Mutating an antibody Fv against a Pantoea XRE-family protein

The starting design is an antibody Fv modelled against a putative plasmid maintenance system antidote protein of the XRE family, from Pantoea. It sits across several target helices and reaches the target's C-terminal end.

Target sequence: MLSVTIMKNSGVFMDGRTSPGQFLAYLMAEQDISVELFCRLAGLDNAAVWSLLSDQLPVTQEVADRLGKVFHSPGFWLIRQAMWELKQPAADDLRD

Starting design: VH: EVTLKESGPALVKPTQTLTLTCTFSGFPISPDNLDAGWIRQPPGKALEWLANIQPFDLKSYNPSLKNRLTISKDTSKNQVVLTMTNMDPVDTATYYCARLWRRTFVVWGQGTMVTVSS VL: DIQMTQSPSSLSASVGDRVTITCLASEDISNKLAWYQQKPGKAPKLLIYAADKLLSGVPSRFSGSGSGTDYTLTISSLQPEDFATYYCQQNHGESFTFGGGTKVEIK

Predicted complex (target, then binder):
């Protein structure tokens, strides 16, 4: 099992503009953790992980607990979800 | 307004490698803000997904084609690039790039027709 | 790899008709399904995401329903501009799959 100490460089994205999924993708890329490995470490299936990475599975308590096993803590992920919900871009911005 | 435009050769010989580019206008590509993909459509046939690229180079490929496909981005040219090796006449299709939102293709380019013939 | 079976492959209908189109997934896709409209010579256009959520600007006569493996697109009162080909697309997990398409033609 990978240790929490390899996952320390998260401060770059503290302004809440980066979604939980984007931040997860950043952490996985920085630590060279594949989707397959992350599924095993967090105890999440492939579809759930792809949904998280794409912001299509909200970070609930249960999801935060699993993310916190690998990166940071459950509370960290709950706060990031809450901050993201306050600042979510609208679909119309992508079409304009 | 964000628009996408596909470019590449209209005609390719069998066995050659196809390189297509998708140029974004009105949206500067960066490592942390791009979610895009490629889809093709043979004449008169259904849409077929090829590949996606998500922030921090998270990539996914159609499993039946993944040994032939490479998707990448070039932020200096504001482009997403698709490479497909070993082209065959059955690969004749219109190729689209599109921007993803919630894993759906919300903004499409106009498409570029690629014919593969000997 | 998740297979999507779309039916019918084509249908004929009149303006004002109620039209239904179905997609069956080879496994549970947890409402990870989109519907697209494509007119001849044009790129597809997104109508519905997450099985039942209407994209902003899409007319309310379009609706999506279903769950698990069975999904339906309904056009409650067909309009002249709705004659097109419709595709479903699953976006569950790593790979995407489109259905075979349904061509809606004027009767």
């Amino acid at each position: 099992m990978l240790s929490v100490t390899i996952m320390k460089n998260s401060g770059v994205f503290m302004d809440g503009r980066t979604s939980p999924g984007q931040f997860l993708a950043y952490l996985m890329a920085e630590q060279d953790i594949s989707v397959e490995l992350f599924c095993r470490l967090a105890g999440l299936d492939n579809a759930a992980v792809w949904s998280l990475l794409s912001d299509q599975l909200p970070v609930t308590q249960e999801v935060a607990d699993r993310l916190g096993k690998v990166f940071h803590s459950p509370g960290f992920w709950l706060i990031r979800q809450a901050m993201w919900e306050l600042k979510q871009p609208a679909a119309d911005d992508l079409r304009d | 307004e964000v628009t996408l435009k596909e470019s590449g050769p209209a005609l390719v010989k069998p066995t050659q490698t196809l390189t297509l580019t998708c140029t974004f206008s009105g949206f500067p590509i960066s490592p942390d803000n791009l979610d895009a993909g490629w889809i093709r459509q043979p004449p008169g046939k259904a849409l077929e997904w090829l590949a996606n690229i998500q922030p921090f180079d998270l990539k996914s490929y159609n499993p039946s084609l993944k040994n032939r496909l490479t998707i990448s981005k070039d932020t200096s040219k504001n482009q997403v690039v698709l490479t497909m090796t070993n082209m065959d006449p059955v690969d004749t299709a219109t190729y689209y790039c599109a921007r993803l939102w919630r894993r759906t293709f919300v903004v499409w380019g106009q498409g570029t027709m690629v014919t593969v013939s000997s | 790899d998740i297979q999507m079976t779309q039916s019918p492959s084509s249908l004929s209908a009149s303006v004002g008709d109620r039209v239904t189109i179905t997609c069956l997934a080879s496994e549970d896709i947890s409402n990870k399904l989109a519907w697209y409209q494509q007119k001849p010579g044009k790129a597809p256009k997104l109508l519905i995401y997450a099985a039942d959520k209407l994209l902003s600007g899409v007319p309310s006569r379009f609706s999506g329903s279903g769950s698990g493996t069975d999904y339906t697109l309904t056009i409650s009162s067909l309009q002249p501009e709705d004659f097109a080909t419709y595709y479903c697309q699953q976006n569950h997990g790593e790979s995407f799959t489109f259905g075979g398409g349904t061509k809606v033609e004027i009767k």

Binder residues are labelled heavy or light and numbered sequentially along each chain, not by an antibody scheme. In CDR-H2, heavy F56 lies against target F13, A25 and Y26, and heavy L58 against target W50 and L53. CDR-H3 stretches from target W50, S54 and Q56 to target A91, L94 and R95. CDR-L2 also meets target R95, while CDR-L3 meets target N46, A47 and W50. All structures and binding outcomes here are computed, and none is measured.

1. Light K32 in CDR-L1 grazes target S51 and Q56, while heavy F105 in CDR-H3 has no stable target contact. What do heavy F105M and light K32L do together? Result: Predicted affinity increases, and this mutant becomes the parent sequence. Light L32 rests against target Q56, and light N91 gains a hydrogen bond to the same residue. Heavy R102 stops packing against target Q56, heavy R103 leaves target W50, and light E94 loses its backbone hydrogen bond to target N46. An uncharged neighbor may suit target Q56 better than lysine does, but neither mutation can be credited alone.

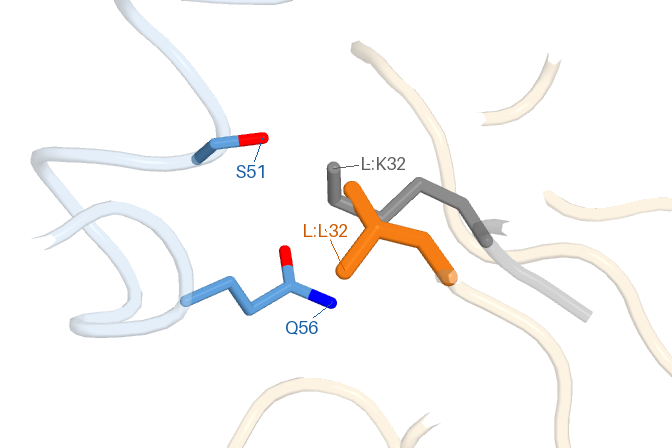
Light K32L beside target S51 and Q56, with the old side chain gray, the new one orange and target residues blue. Here and below, any dashes link polar atoms that lie close in one sampled model; some don't hold up in repeat predictions, and the text doesn't count them.

2. Heavy F56 lies against target A25 and Y26, and light G93 in CDR-L3 skims target N46, A47 and W50. How does heavy F56Y with light G93F fare? Result: Predicted affinity is about unchanged, and the parent sequence stays. The tyrosine keeps both partners, and light F93 meets target A47. Target Q56 loses its hydrogen bond with the heavy R102 backbone and its packing with heavy R103. Both rings seem to be accommodated without a net benefit.

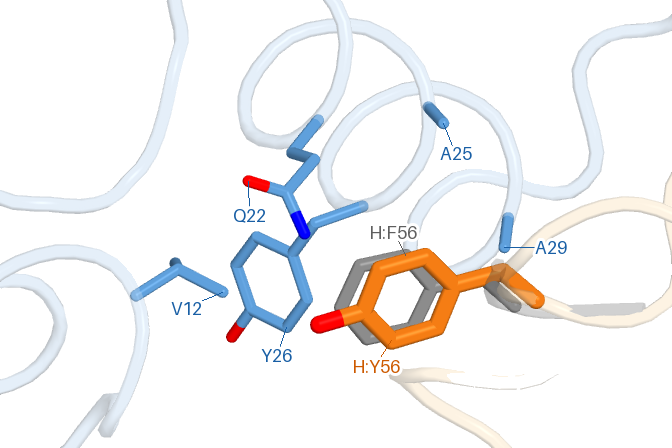
Heavy F56Y among target Q22, A25, Y26 and A29.

3. Heavy K59 in CDR-H2 only brushes target W50, while heavy V106 in CDR-H3 rests on target R95. What follows from heavy K59V and V106Y? Result: The mutant underperforms in silico and is set aside. Heavy V59 remains peripheral. Heavy Y106 covers target L94 and R95, but heavy V107 and light L55 both lose target R95, and heavy R102 loses its hydrogen bond to target Q88. The larger ring may crowd its neighbors, although the lysine replacement could also contribute.

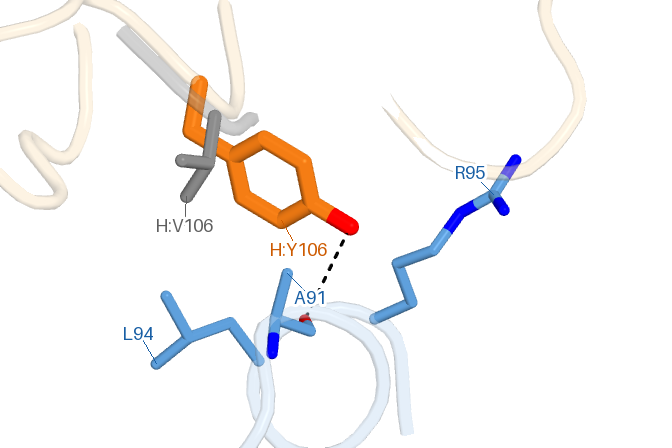
Heavy V106Y beside target A91, L94 and R95.

4. Heavy F56 contacts target A25 and Y26, and light H92 in CDR-L3 contacts target A47. What is the effect of heavy F56M with light H92V? Result: The pair is computed to be unfavorable. The binder shifts, placing heavy M56 against target F13 and Y26 and light V92 against target W50. Heavy D32 gains a salt bridge to target R17 and a backbone hydrogen bond to target T18, and heavy P55 meets target Q22. However, heavy L58 leaves target W50 and L53, and heavy S60 leaves target W50. The new contacts probably fail to repay that lost packing.

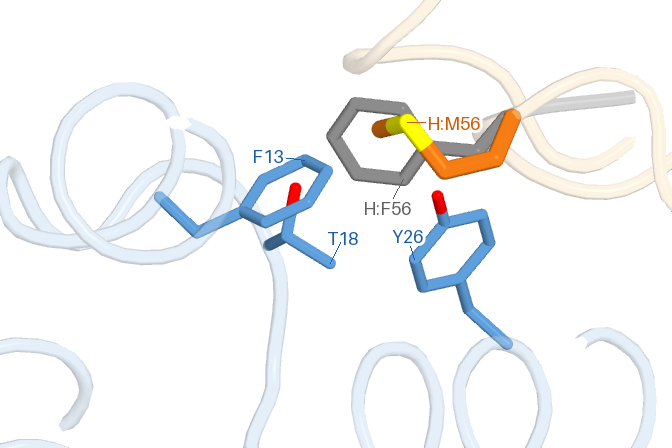
Heavy F56M near target F13, T18 and Y26, with the old binder laid onto the new pose.

5. Heavy F56 covers target A25 and Y26, while light L32 lies against target Q56. What happens when heavy F56A and light L32T shrink both? Result: The mutant roughly matches the parent sequence in silico and is not adopted. Heavy A56 keeps only target A25, light T32 still touches target Q56, and the heavy R102 backbone loses its bond to that glutamine. Unless the mutations offset each other, neither the ring nor the leucine appears essential.

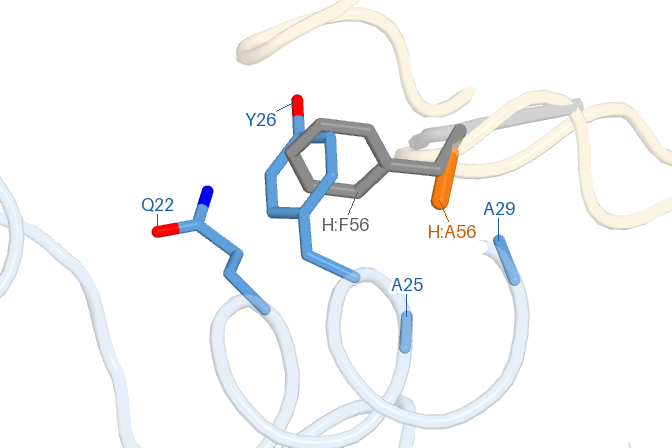
Heavy F56A facing target Q22, A25, Y26 and A29.

6. Heavy R102 in CDR-H3 hydrogen-bonds to target Q88 and, through its backbone, to target Q56. Light G93 sits at the fringe of target N46, A47 and W50. How do heavy R102D and light G93K change things? Result: Predicted affinity decreases sharply. No reliable pose emerges, so new contacts cannot be assigned. A short, negative aspartate is unlikely to replace arginine's long, hydrogen-donating side chain, but the added lysine may share the blame.

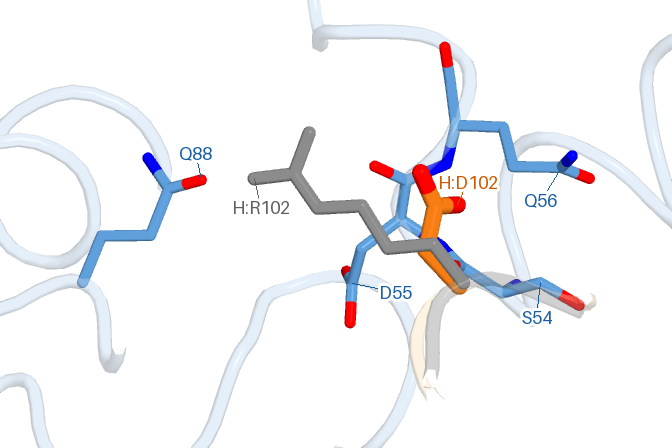
Heavy R102D laid onto the earlier design's pose, near target S54, D55, Q56 and Q88.

7. Heavy K59 makes only glancing contact with target W50. What does heavy K59W do alone? Result: The mutation is computed to be unfavorable. The tryptophan likewise hardly reaches target W50, and the contacts do not explain the decline. A residue at the edge of the interface is evidently not always free to change.

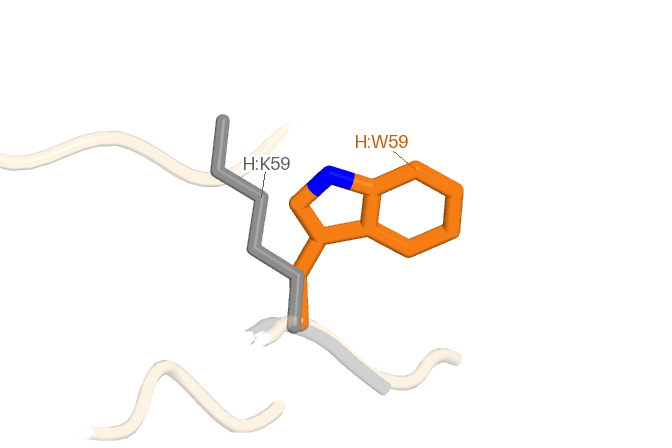
Heavy K59W, with no target residue close enough to be drawn.

8. Heavy L58 nestles against target W50 and L53. How does the polar replacement heavy L58Q perform? Result: It underperforms the parent sequence in silico. The binder moves, and heavy Q58 meets target Y26 instead. Contacts form with target T18 and Q22, but heavy F56 leaves target A25, heavy S60 leaves target W50, and heavy R99 loses its hydrogen bond to the target L94 backbone. An amide probably suits the nonpolar tryptophan and leucine surface poorly.

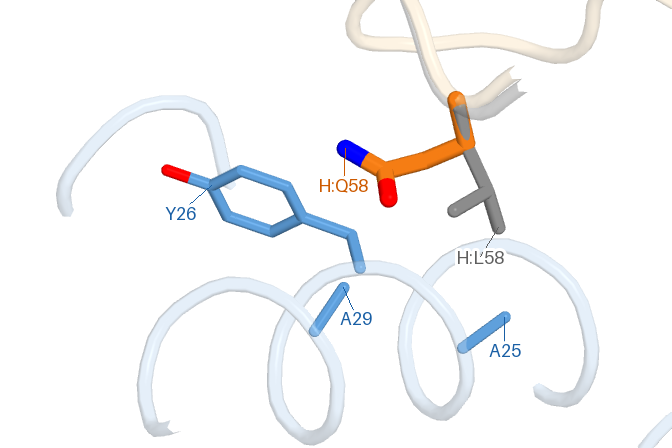
Heavy L58Q near target A25, Y26 and A29, with the old binder laid onto the new pose.

9. Light G93 lies just within reach of target N46, A47 and W50. What comes of light G93D? Result: Predicted affinity decreases. Light D93 takes over the contact with target A47 from light H92, whose backbone now bonds to target S51. Heavy R102 loses its hydrogen bonds to target Q56 and Q88. Since phenylalanine is tolerated here in mutant 2, charge or the disturbance of heavy R102 is a likelier cause than size.

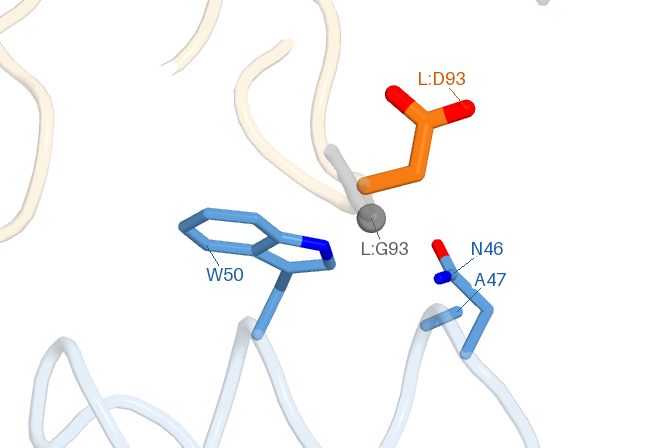
Light G93D beside target N46, A47 and W50.

10. Heavy R103 in CDR-H3 leans on target S54 and Q56. What happens when heavy R103G removes its side chain? Result: The mutant outperforms in silico and becomes the parent sequence, retaining heavy F105M and light K32L. The glycine scarcely contacts either former partner, and the heavy R102 backbone loses its bond to target Q56. In exchange, heavy Q54 hydrogen-bonds to the target L53 backbone, and heavy V106 reaches target L94. Less bulk or more backbone freedom may let the surrounding residues settle closer.

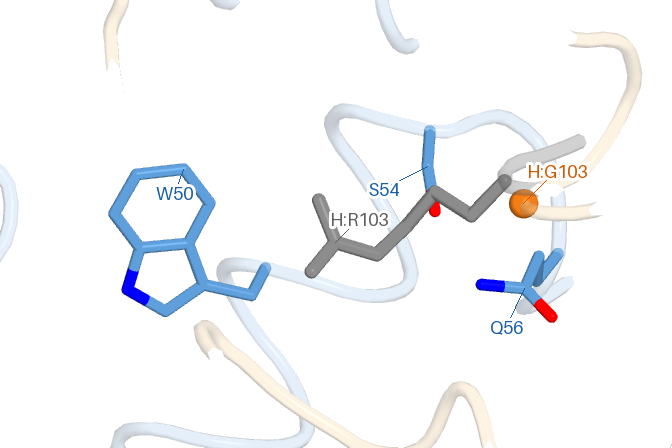
Heavy R103G next to target W50, S54 and Q56.

11. Heavy V106 now touches target L94 and R95, and light N91 in CDR-L3 bonds to target Q56 through both backbone and side chain. What do heavy V106P and light N91Y produce? Result: The pair is computed to be strongly unfavorable. Heavy P106 keeps only target L94, and light Y91 touches target Q56 without hydrogen bonding. Heavy Q54 gains a bond to target S54, but heavy R99 lets go of target L94, and heavy V2 loses its backbone bond with target R95. Proline may distort CDR-H3, while tyrosine removes a polar match. Their shares cannot be separated.

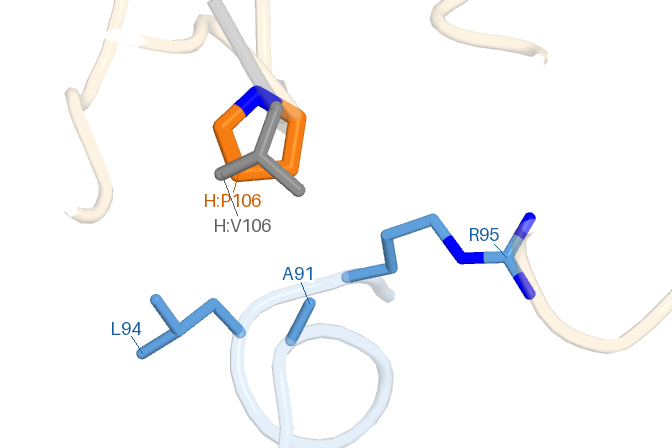
Heavy V106P beside target A91, L94 and R95.

12. Heavy D32 in CDR-H1 hydrogen-bonds to target Q22 through its backbone. How does heavy D32L compare? Result: Predicted affinity holds about level, so the parent sequence stays. The backbone bond survives, and leucine adds packing against target V12 and Q22. The heavy Q54 bond to target L53 and the heavy V106 contact with target L94 disappear, perhaps cancelling the gain.

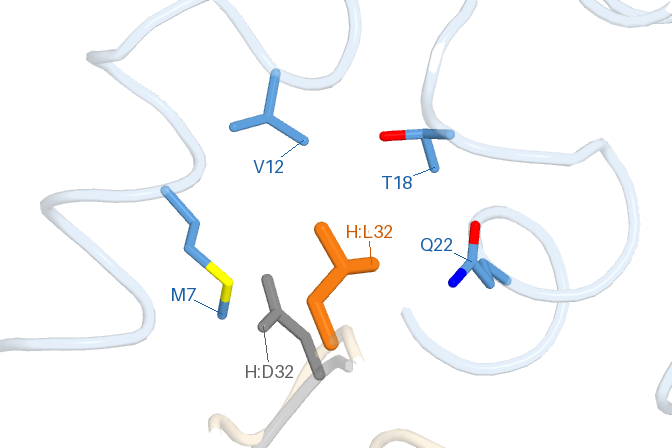
Heavy D32L among target M7, V12, T18 and Q22.

13. Heavy L58 still rests on target W50 and L53. What is the effect of heavy L58N? Result: There is a large decrease in predicted affinity. Heavy N58 keeps target W50 but loses target L53, as does heavy Q54, while heavy F56 gains target A29. Together with mutant 8, this suggests that the site needs a nonpolar side chain long enough to span both partners.

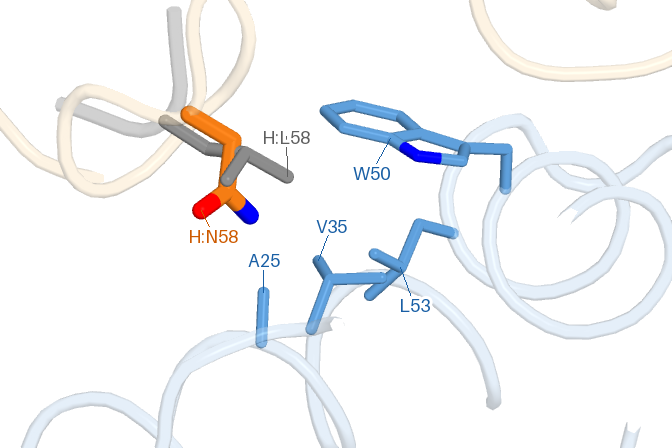
Heavy L58N near target A25, V35, W50 and L53.

14. In CDR-H3, heavy W101 covers target A91 and L94, and heavy V107 touches target R95. What do heavy W101I and V107W do together? Result: The pair is computed to be roughly neutral and is not kept. Heavy I101 retains target L94, and heavy W107 retains target R95. Light Y49 and L55 pick up target L94 as heavy R99 releases it, heavy R102 meets target D55, and heavy V2 loses its bond with target R95. This end of the target seems to accept alternative packing. The same heavy V2 and R99 losses occur in mutant 11, so they probably do not explain that decline alone.

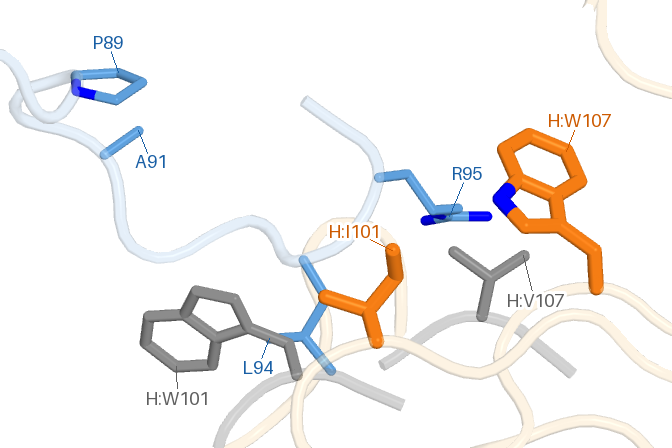
Heavy W101I and V107W around target P89, A91, L94 and R95.

15. Heavy F56 sits on target A25 and Y26, while light G93 grazes target A47, W50 and S51. How does heavy F56W with light G93A fare? Result: This mutant underperforms in silico. Heavy W56 keeps the same partners, and light A93 only brushes target W50. Heavy W101 gains target A90, and the light H92 backbone bonds to target S51. These contacts offer no clear reason for the decline, and either mutation could be responsible.

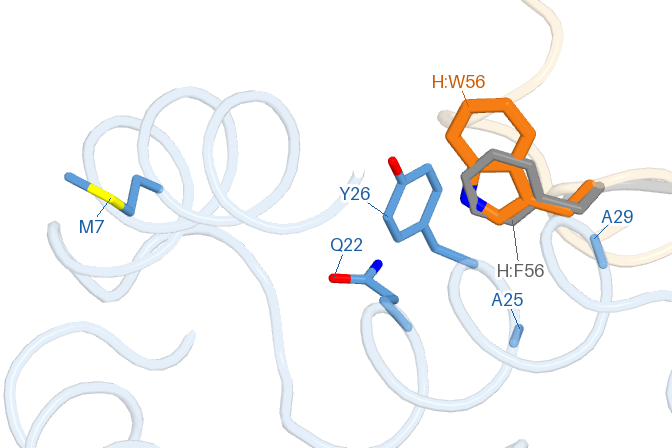
Heavy F56W among target Q22, A25, Y26 and A29.

16. Heavy R102 hydrogen-bonds to target Q88. What follows from heavy R102Q? Result: The mutation is computed to be unfavorable, and the parent sequence stays. Heavy Q102 lies against target D55 and makes no bond to target Q88. Glutamine can donate hydrogen bonds too, so arginine's reach or positive charge is probably what matters.

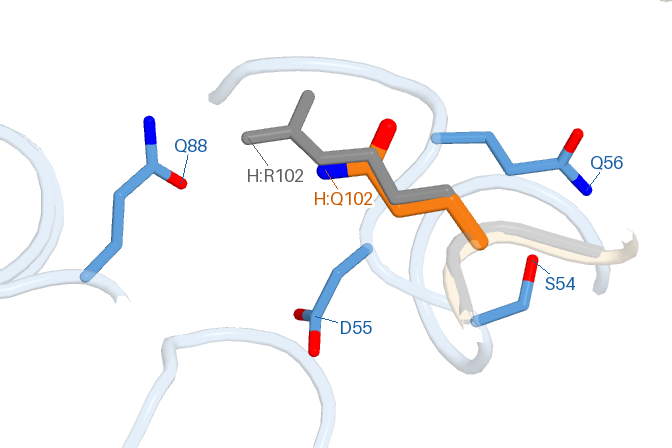
Heavy R102Q near target S54, D55, Q56 and Q88.

The best design overall is mutant 10, which carries heavy R103G, heavy F105M and light K32L. It far outperforms the starting design in silico, and its interface is predicted with confidence.

Final design: VH: EVTLKESGPALVKPTQTLTLTCTFSGFPISPDNLDAGWIRQPPGKALEWLANIQPFDLKSYNPSLKNRLTISKDTSKNQVVLTMTNMDPVDTATYYCARLWRGTMVVWGQGTMVTVSS VL: DIQMTQSPSSLSASVGDRVTITCLASEDISNLLAWYQQKPGKAPKLLIYAADKLLSGVPSRFSGSGSGTDYTLTISSLQPEDFATYYCQQNHGESFTFGGGTKVEIK

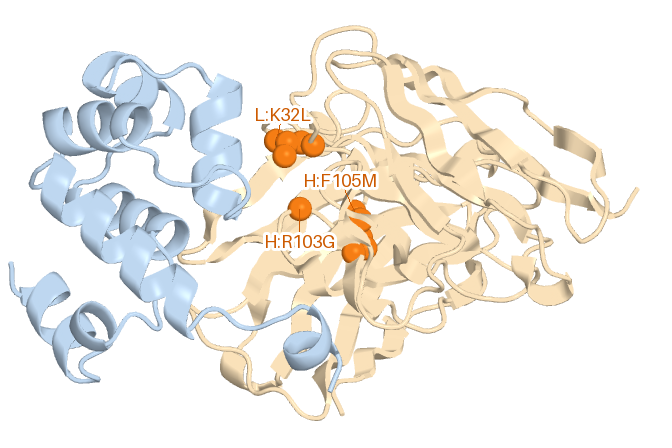
The whole final complex, with the target pale blue, the binder pale orange and side chains that differ from the start as orange spheres.

Against this target, the predictions favor a nonpolar side chain, here leucine, at heavy 58 to span target W50 and L53. They also favor arginine at heavy 102 to reach target Q88, with glycine in place of arginine at heavy 103. Single mutations support each of these choices. Paired mutations suggest, less firmly, that target Q56 suits a hydrogen-bonding asparagine at light 91 and an uncharged residue at light 32, whose benefit cannot be separated from that of heavy M105. Heavy R99, W101, V106 and V107 and light L55 enclose target L94 and R95. Some repacking is tolerated there, but valine remains the safest choice at heavy 106.

The predictions argue against amides at heavy 58, shorter replacements for heavy R102, tryptophan at heavy 59 and aspartate at light 93. Both mutants that shift the pose and pull heavy L58's position away from target W50 and L53 also underperform. Extra bulk at heavy 56 and extra packing at heavy 32 bring no computed gain in the mutants tried, so preserving the existing anchors appears to matter more than adding contacts around them.